Side chain replacements in an antibody Fv against a transport-associated OB domain

The surface this Fv covered was a stretch of short strands and loops, with a hydrophobic patch under VH and a lysine-rich edge under VL. The target was a transport-associated OB type 2 domain-containing protein from a marine sediment metagenome, possibly just one domain of it. All structures and binding outcomes here were predicted by computer, not measured.

Target sequence: MIKGKVAGFKGGCALVDSPIGIIACERKVGTPEGRKVTVCIRPESFEVLEGEEGRNLNTFKGKVESLLFVGESYEGEVSVGEARLIVRFNPAAILKESDEVKLYINPKRCHILLR

Starting Fv: VH: QVQLQESGAELVRPGASVKLSCKASGYNFTQFFTNWVKQRPGQGLEWIGNILPLFDMINYNQKFKDKATLTVDKSSNTAYIQLSSPTSEDSAVYYCTRRTYTLDYWGQGTTLTVSA VL: DIQLTQSPALMSASPGEKVTMTCSASSSIDDVYWYQQKPRSSPKPWIYLTSNLASGVPARFSGSGSGTSYSLTISSMEAEDAATYYCQQYFGAYTTFGGGTKLELK

This is the structural model for those sequences.
């Protein structure tokens, strides 16, 4: 889903350069520094943060570009810089197009695929 | 919305330590490498180093390891470069820039003049 | 240490001319990045991952190359293209710039 390159390793994570900044991914494979990778993140793995919550790893500021009801939830397209992310939102969330959101992704949910 | 605001121009005497700043806004400052780049008048770009605040991870171009000290203040989203014992060779524009996996946003640059 | 050598250091082109400038690496690299800088302005991202145009870059620009040899091409020179172009690479956290190619309007 997100193309990147391994910038280094710290704190048990591979640090991946990407269009949305450094993505910290749980290191589970011997991935060499500088390796081209794809980071795969499921839409439901994004968490919406409010206030000062989530000044931890993998926090990204984005803009809601679209919202679509998909039967059980809303799926939204969120722009972060040049990237467009598919995010699943809680149906009770009060969000509309053009809202700014803060997204968090647990490093354990950031899956590296070697290229 | 993404902005990098650098401190104003500086005129210093040789040997007088100087600290330049770069205030970030519009993004999660700690999640990005902030890079410093030097450009002398009429010359090319030289990478000085970078810092990733999330892990206090600092990297230097070997050429600048004894000249520059990079720090951050996470509470104010501000990156700093301190230049030790400046000489006329340190007279340049200093840019801060954010790395996504290209250097996508650049500050306006800070001109440092070290008087002869 | 990977060194980038840009050629030529200085060139001129008339409107409509094809322009090609090169960036040579001292050892094999994966990709090169290009920046355009006009006088008294910060550099702007221009081409990333060797061949992808940054947002707002005119389609007359292209990038190519692999290994140690990379190029930036303008299919038809326009006055606004007069600028200095820098190539750049990074490996892990470390970054190298080329010396630049200054392109002037003839």
């Amino acid at each position: 889903m997100i193309k990147g390159k391994v910038a280094g390793f710290k704190g048990g994570c591979a640090l991946v350069d990407s269009p949305i900044g450094i993505i910290a991914c749980e290191r589970k494979v011997g991935t060499p520094e500088g390796r081209k990778v794809t980071v795969c993140i499921r839409p439901e793995s994004f968490e919406v943060l409010e206030g000062e919550e989530g000044r931890n790893l993998n926090t990204f500021k984005g803009k809601v570009e679209s919202l679509l009801f998909v039967g059980e939830s809303y799926e939204g397209e969120v722009s972060v810089g040049e990237a467009r992310l598919i995010v699943r939102f809680n149906p009770a969330a009060i969000l509309k197009e053009s809202d700014e959101v803060k997204l968090y992704i647990n490093p354990k949910r950031c899956h590296i695929l070697l290229r | 919305q993404v902005q990098l605001q650098e401190s104003g121009a500086e005129l210093v005497r040789p040997g007088a330590s100087v600290k330049l700043s770069c205030k970030a806004s519009g993004y999660n400052f700690t999640q990005f490498f902030t890079n410093w780049v030097k450009q002398r008048p009429g010359q090319g770009l030289e990478w000085i180093g970078n810092i990733l605040p999330l892990f206090d991870m600092i990297n230097y171009n070997q050429k600048f390891k004894d000249k520059a000290t990079l720090t951050v203040d996470k509470s104010s989203n501000t990156a700093y470069i301190q230049l030790s014992s400046p000489t006329s060779e340190d007279s340049a524009v200093y840019y801060c820039t954010r790395r996504t996996y290209t250097l996508d946003y650049w500050g306006q640059g800070t001109t440092l003049t070290v008087s002869a | 240490d990977i060194q980038l050598t840009q050629s030529p250091a200085l060139m001129s082109a008339s409107p409509g001319e094809k322009v090609t400038m090169t960036c040579s690496a001292s050892s094999s690299i994966d990709d090169v990045y290009w920046y355009q800088q006009k006088p008294r302005s910060s550099p702007k991202p221009w081409i990333y991952l060797t061949s992808n145009l940054a947002s707002g870059v005119p389609a007359r620009f292209s990038g190519s190359g692999s290994g140690t040899s990379y190029s930036l091409t303008i299919s038809s020179m326009e006055a606004e293209d007069a600028a200095t172009y820098y190539c750049q690479q990074y490996f892990g956290a470390y970054t190298t710039f080329g010396g630049g190619t200054k392109l002037e309007l003839k």

Numbering runs sequentially along each chain, with no antibody scheme. Binder residues are labelled VH or VL. At the start, VH F32, F33, L52, L54 and F55 covered a patch that included target L15, I20, I22 and L57. VH R99 formed a salt bridge with target D17, and VL D31 formed one with target K36. Each candidate was built on the current lead, the best design up to that point, and compared with it.

The first candidate was VH R99P, and computed binding went up. The arginine in CDR-H3 had paired with target D17, whereas proline made no lasting contact. Its neighbours gained instead: VH Y101 packed against target K5 and hydrogen bonded through its backbone to D17, and VH T102 met target P19. Proline restricts the backbone, so it may have favored a loop shape worth more than the salt bridge. This became the current lead.

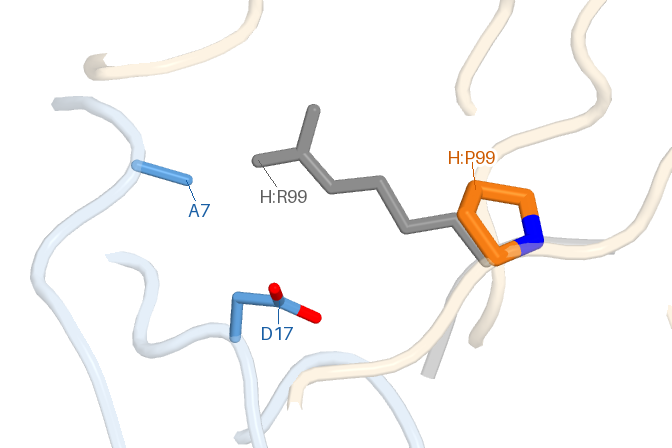
VH R99P near target A7 and D17, with the old side chain gray, the new one orange and target residues blue. Only one of the repeated predictions is pictured each time, with dashes for its possible hydrogen bonds; only those that persist from model to model count as bonds in the text.

With VH T102F, computed binding stayed about level. Both threonine and phenylalanine rested against target P19. VH Y105 gained a hydrogen bond to target E82, but VH N28 and Q31 lost bonds to the target backbone. The gains and losses may have cancelled, and the threonine stayed.

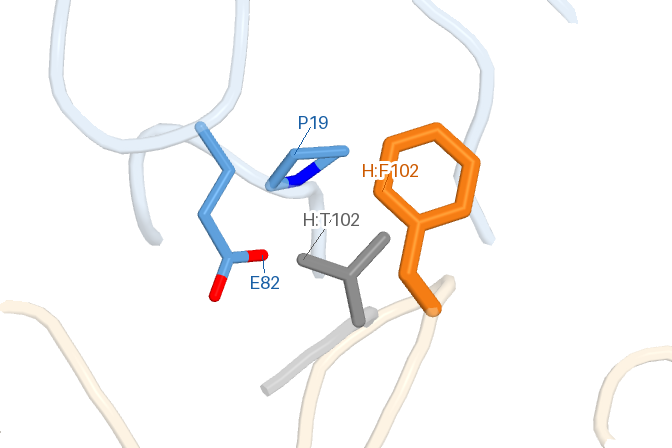
VH T102F with target P19 and E82.

Pairing VL D30E with VL D31S brought computed binding down. In the current lead, these CDR-L1 aspartates formed salt bridges with target K5 and K36, respectively. The glutamate only packed against K36, and the serine hardly reached it. Losing charge pairing along this basic edge was a plausible cause, though CDR-H3 also lost contacts with target D17 and P19. Neither replacement was kept.

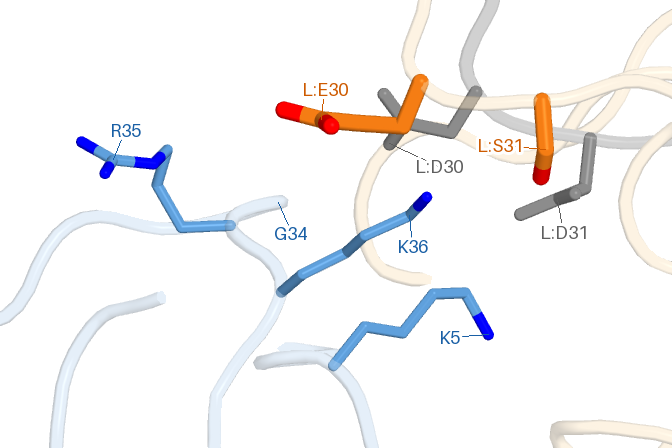
VL D30E and D31S with target K5, G34, R35 and K36.

Next came VH Q31N with VH D104E, and computed binding rose. In CDR-H1, the shorter asparagine gave up glutamine's contacts with target N58 and F60, kept the hydrogen bonds to the I22 backbone, and packed against G21 and I22. VH 104 had no stable target contact with either acid. A closer fit at the I22 strand may have helped, but the two replacements could not be credited separately. Both entered the current lead.

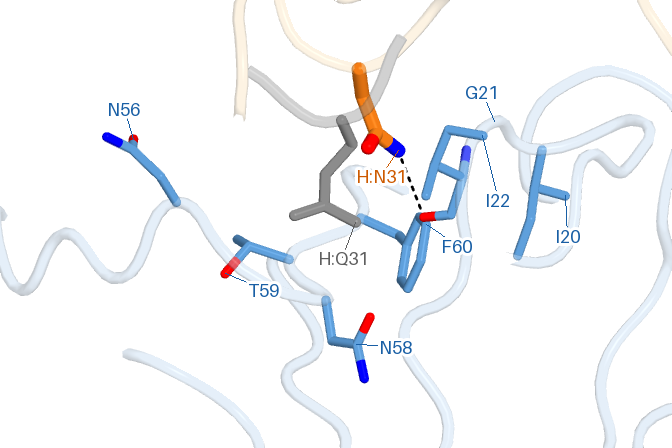
VH Q31N with target I20, G21, I22, N56, N58, T59 and F60.

For VH T100S together with VL T95A, computed binding went up. Serine, like threonine, only grazed the target's D17 to P19 stretch, and VL 95 made no steady contact before or after. Nearby, VH Y101 exchanged packing on target K36 for a hydrogen bond to R115. A smaller neighbour might have let the tyrosine settle differently, although the VL replacement could also have mattered. Both were carried forward.

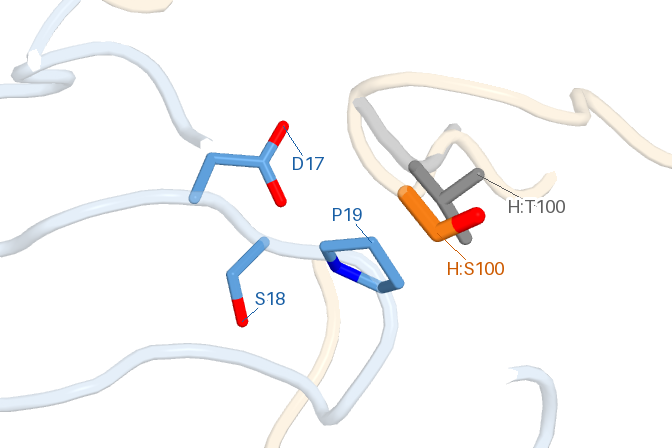
VH T100S with target D17, S18 and P19.

VH S100V lowered computed binding. Valine skimmed the same target residues as serine, but VH Y101 lost its bond to target R115 and returned to K36. That resembled the arrangement with threonine, which is also branched next to the backbone, suggesting that bulk here affected how the tyrosine sat. Serine was retained.

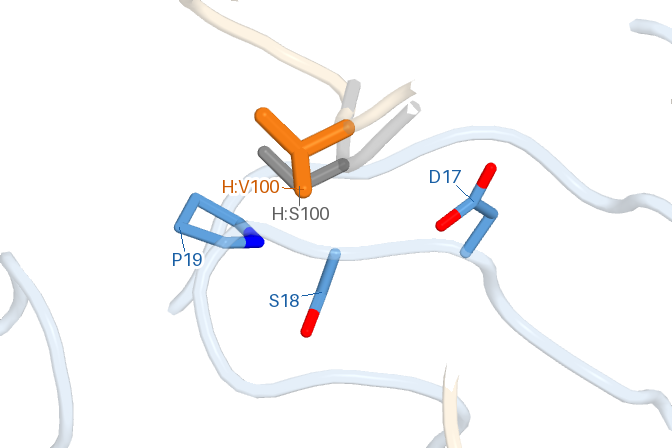
VH S100V with target D17, S18 and P19.

Computed binding fell sharply with VH P99E plus VL D31S. In the current lead, the proline lay just at the edge of target D17, and the VL aspartate only brushed K36. The candidate could not be placed reliably on the target, so there were no new contacts to read. An acid near D17 and the loss of proline's rigidity were both plausible problems, but the VL replacement could not be excluded. Both were dropped.

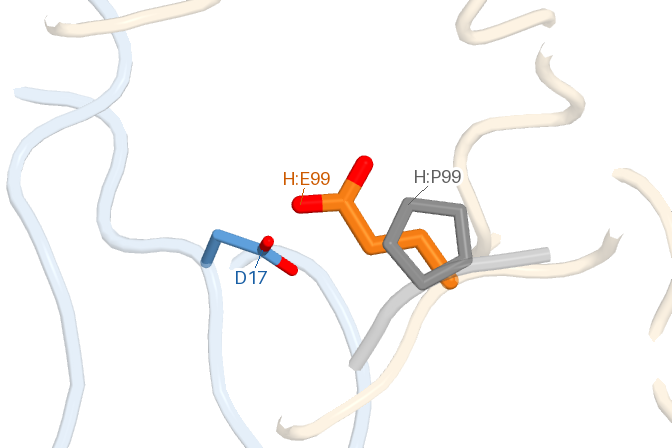
VH P99E near target D17, with the candidate laid onto the earlier design's pose.

VH F32H left computed binding essentially unchanged. Phenylalanine had covered target I20 and G21, while histidine kept only G21. A smaller, more polar ring seemed to be tolerated at this part of the patch, but it offered no advantage, and the current lead kept phenylalanine.

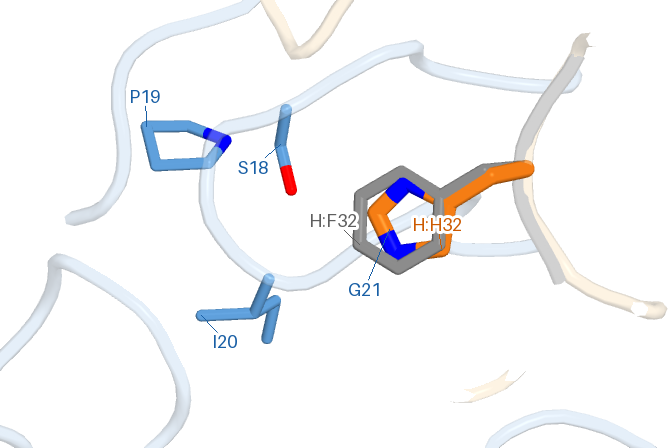
VH F32H with target S18, P19, I20 and G21.

After VL Y90S, computed binding went down. This CDR-L3 tyrosine had packed against target K5 and hydrogen bonded to it through the backbone. Serine still made a hydrogen bond to K5 but lost the packing. Lysine has a long hydrocarbon stem that a ring can cover, and that cover probably mattered. The tyrosine stayed.

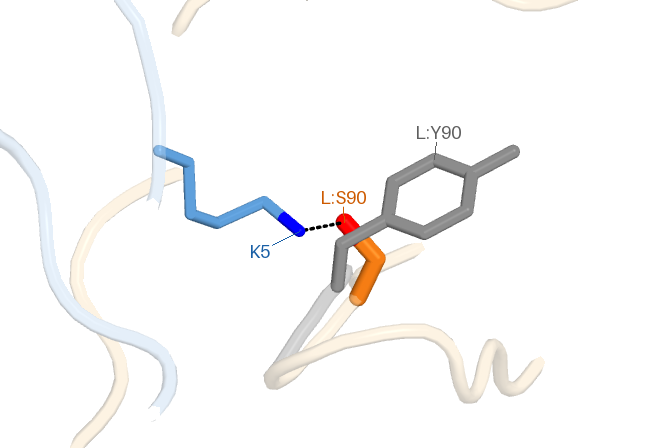
VL Y90S with target K5.

Combining VH L103E and VL F91L sent computed binding far down. VH 103 had made no regular target contact, but as glutamate it came close to the like charge of target E82. In VL, leucine barely reached target G34, where phenylalanine had lain across G34 and R35, and VL D30 lost its R35 salt bridge. Repulsion and lost packing could both have contributed, and the pair was discarded.

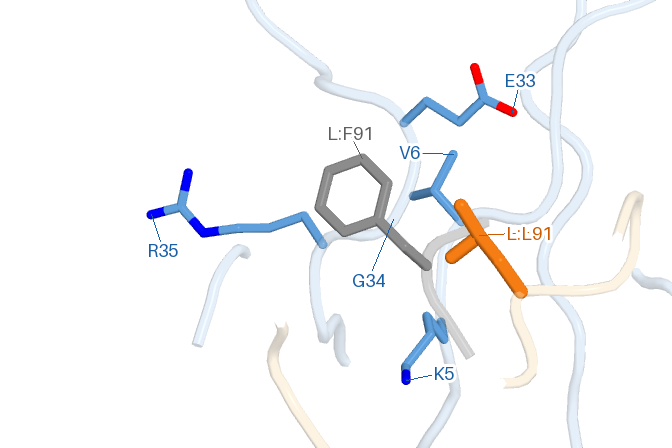
VL F91L with target K5, V6, E33, G34 and R35.

VH S100M with VL G92D produced a large drop in computed binding. Methionine lost even serine's light touch on target D17 to P19. The VL glycine had sat loosely beside target K5 to A7 and G34, whereas aspartate pressed against E33, putting two acids together. VL F91 also came off target R35. Repulsion at one site and bulk at the other were reasonable suspects, and neither replacement was adopted.

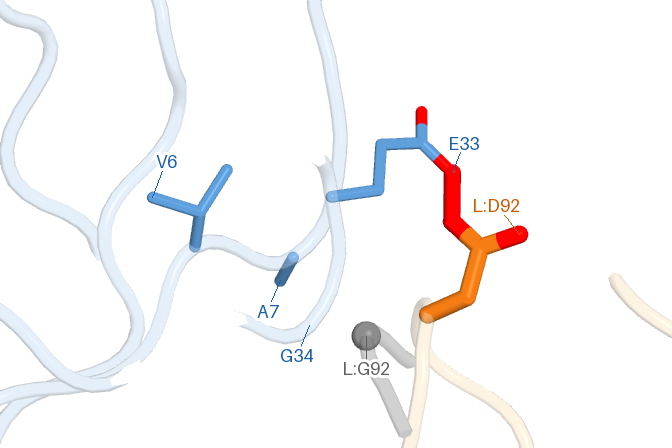
VL G92D with target V6, A7, E33 and G34.

When VH F32Y was combined with VL F91L, computed binding declined. Tyrosine kept the packing on target I20 and G21 and added hydrogen bonds to their backbone. Leucine again failed to cover target G34 and R35, and VL D30 again lost its R35 salt bridge. The repeated pattern cast suspicion on VL F91L, although it was never tested alone. The current lead was unchanged.

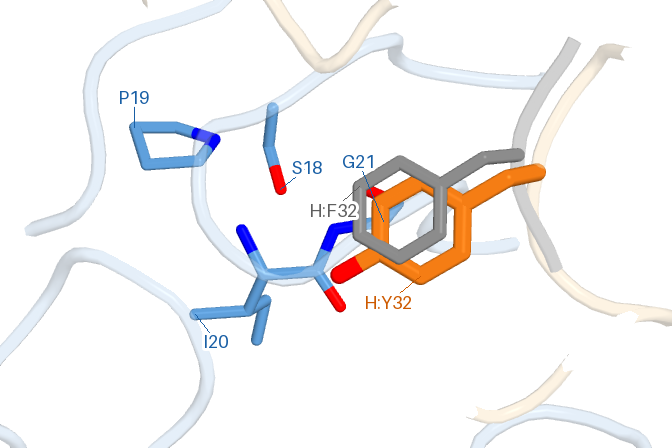
VH F32Y with target S18, P19, I20 and G21.

Computed binding went down for VL D30E with VL G92N. The aspartate had bridged to target K5 and R35 and hydrogen bonded to the K36 backbone. Of those polar contacts, the longer glutamate kept only the R35 bridge. Asparagine, replacing the loosely placed glycine, bonded to target E33 and the G34 backbone, but VL Y90 and F91 lost packing on K5 and R35. The new bonds apparently did not make up for the losses, so both were rejected.

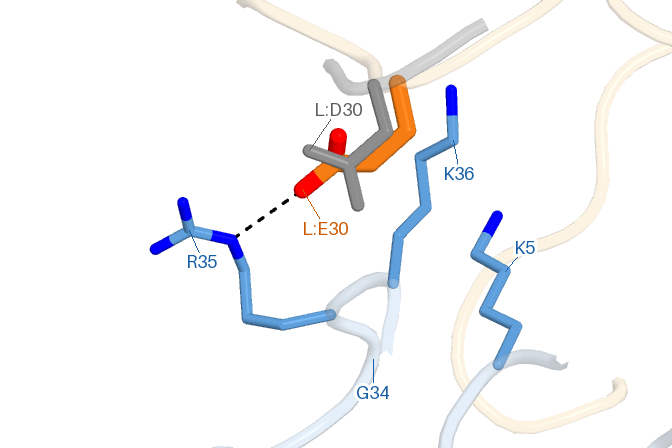
VL D30E with target K5, G34, R35 and K36.

The candidate with VH L54T and VL Y90D showed lower computed binding. Threonine barely reached target N56, which leucine had packed against. The aspartate kept the backbone bond to target K5 and formed salt bridges with K5 and K36, but lost the ring's packing, while VH Y101 lost its R115 bond. As with serine at VL 90, polar contacts may have been a poor substitute for the ring, though the VH replacement clouded the comparison. Neither was kept.

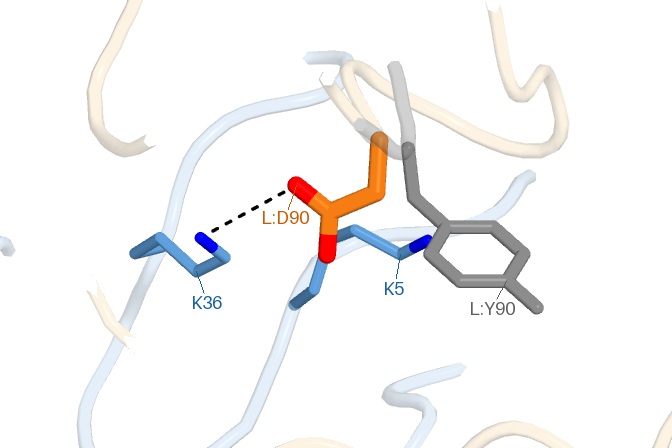
VL Y90D with target K5 and K36.

With VL D30W alone, computed binding decreased. Tryptophan lay against target G34, R35 and K36, but it could not form the aspartate's salt bridges, and VL F91 lost its own packing on G34 and R35. The large ring probably competed for surface that was already covered while removing a useful charge. Aspartate remained.

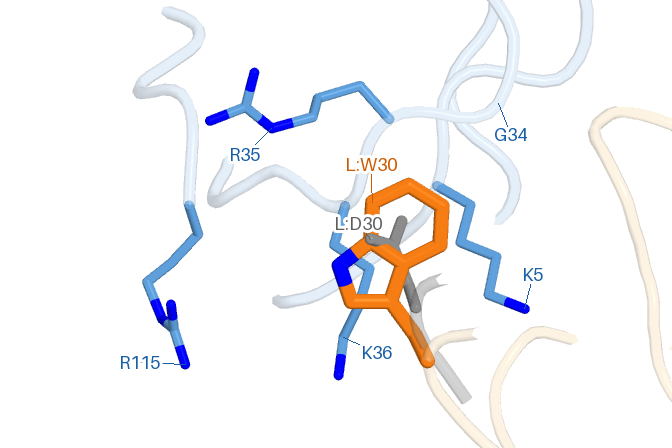
VL D30W with target K5, G34, R35, K36 and R115.

VH L52D and VH Y101G together drove computed binding steeply down. The leucine had packed on target I22, and the tyrosine had covered K3, G4, K5 and S18 while bonding to R115. No dependable bound arrangement emerged for this candidate. Putting a charge against a hydrophobic residue or deleting a broadly contacting ring could each have been costly, and both replacements were set aside.

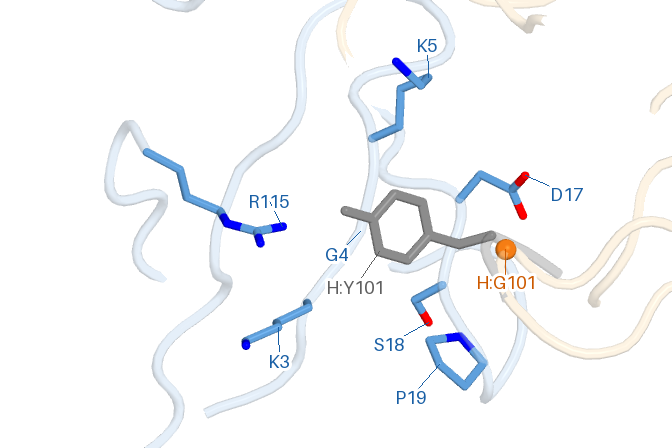
VH Y101G near target K3, G4, K5, D17, S18, P19 and R115, with the candidate laid onto the earlier design's pose.

VH F32H with VH I58T made no clear difference to computed binding. Histidine again held target G21 and let go of I20, and VH 58 had no persistent target contact as either isoleucine or threonine. The result matched that of VH F32H alone, suggesting that VH 58 contributed little. The current lead stood.

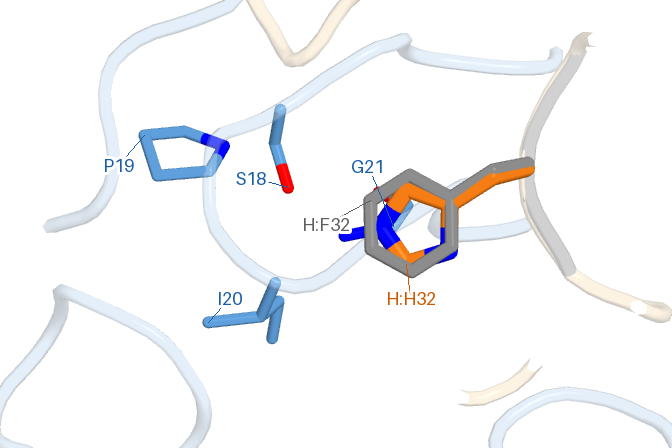
VH F32H with target S18, P19, I20 and G21.

For VL G92R, computed binding went down. Where glycine had only brushed the target, arginine packed against E33 and formed a salt bridge with it. However, VH N31 lost packing on target G21 and I22, and VH F33 lost A7. Since acidic, neutral and basic side chains at VL 92 all appeared in poorer candidates, glycine's small size or backbone freedom probably mattered more than charge. It was retained.

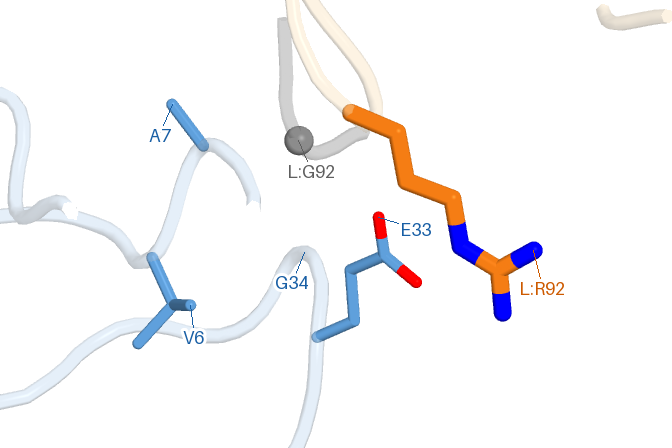
VL G92R with target V6, A7, E33 and G34.

The best design overall carried VH Q31N, R99P, T100S and D104E, plus VL T95A. Its computed binding was far above that of the starting Fv, and its interface was predicted with confidence.

Final Fv: VH: QVQLQESGAELVRPGASVKLSCKASGYNFTNFFTNWVKQRPGQGLEWIGNILPLFDMINYNQKFKDKATLTVDKSSNTAYIQLSSPTSEDSAVYYCTRPSYTLEYWGQGTTLTVSA VL: DIQLTQSPALMSASPGEKVTMTCSASSSIDDVYWYQQKPRSSPKPWIYLTSNLASGVPARFSGSGSGTSYSLTISSMEAEDAATYYCQQYFGAYATFGGGTKLELK

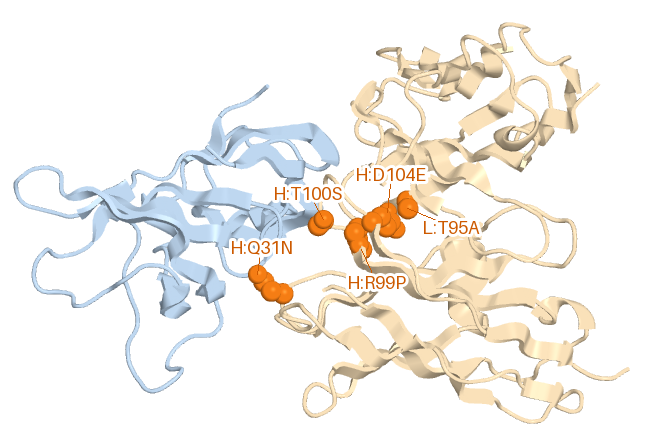
The whole final complex, with the target pale blue, the binder pale orange and side chains that differ from the start shown as orange spheres.

On the VH side, the predictions favored hydrophobic cover of the target: F33 and L52 on I22, L54 on N56, and F55 on K10, L15 and L57. VH N31 supplied hydrogen bonds to the target's I22 backbone, and VH 32 accepted phenylalanine or histidine over G21. In CDR-H3, they favored proline at VH 99 and a small serine at VH 100, beside a VH Y101 ring that covered target K3 to K5 and bonded to R115.

Along the basic edge, the predictions favored a short acid at VL 30 to pair with target K5 and R35, rings at VL 90 and 91 to cover K5, G34 and R35, and glycine at VL 92. They argued against bulk at VL 30, VL 92 and VH 100. Acids near target D17, E33 or E82, or against I22, also looked worth avoiding, although that evidence came from paired replacements. An added salt bridge was no guarantee of better predicted binding when existing packing was lost along with it.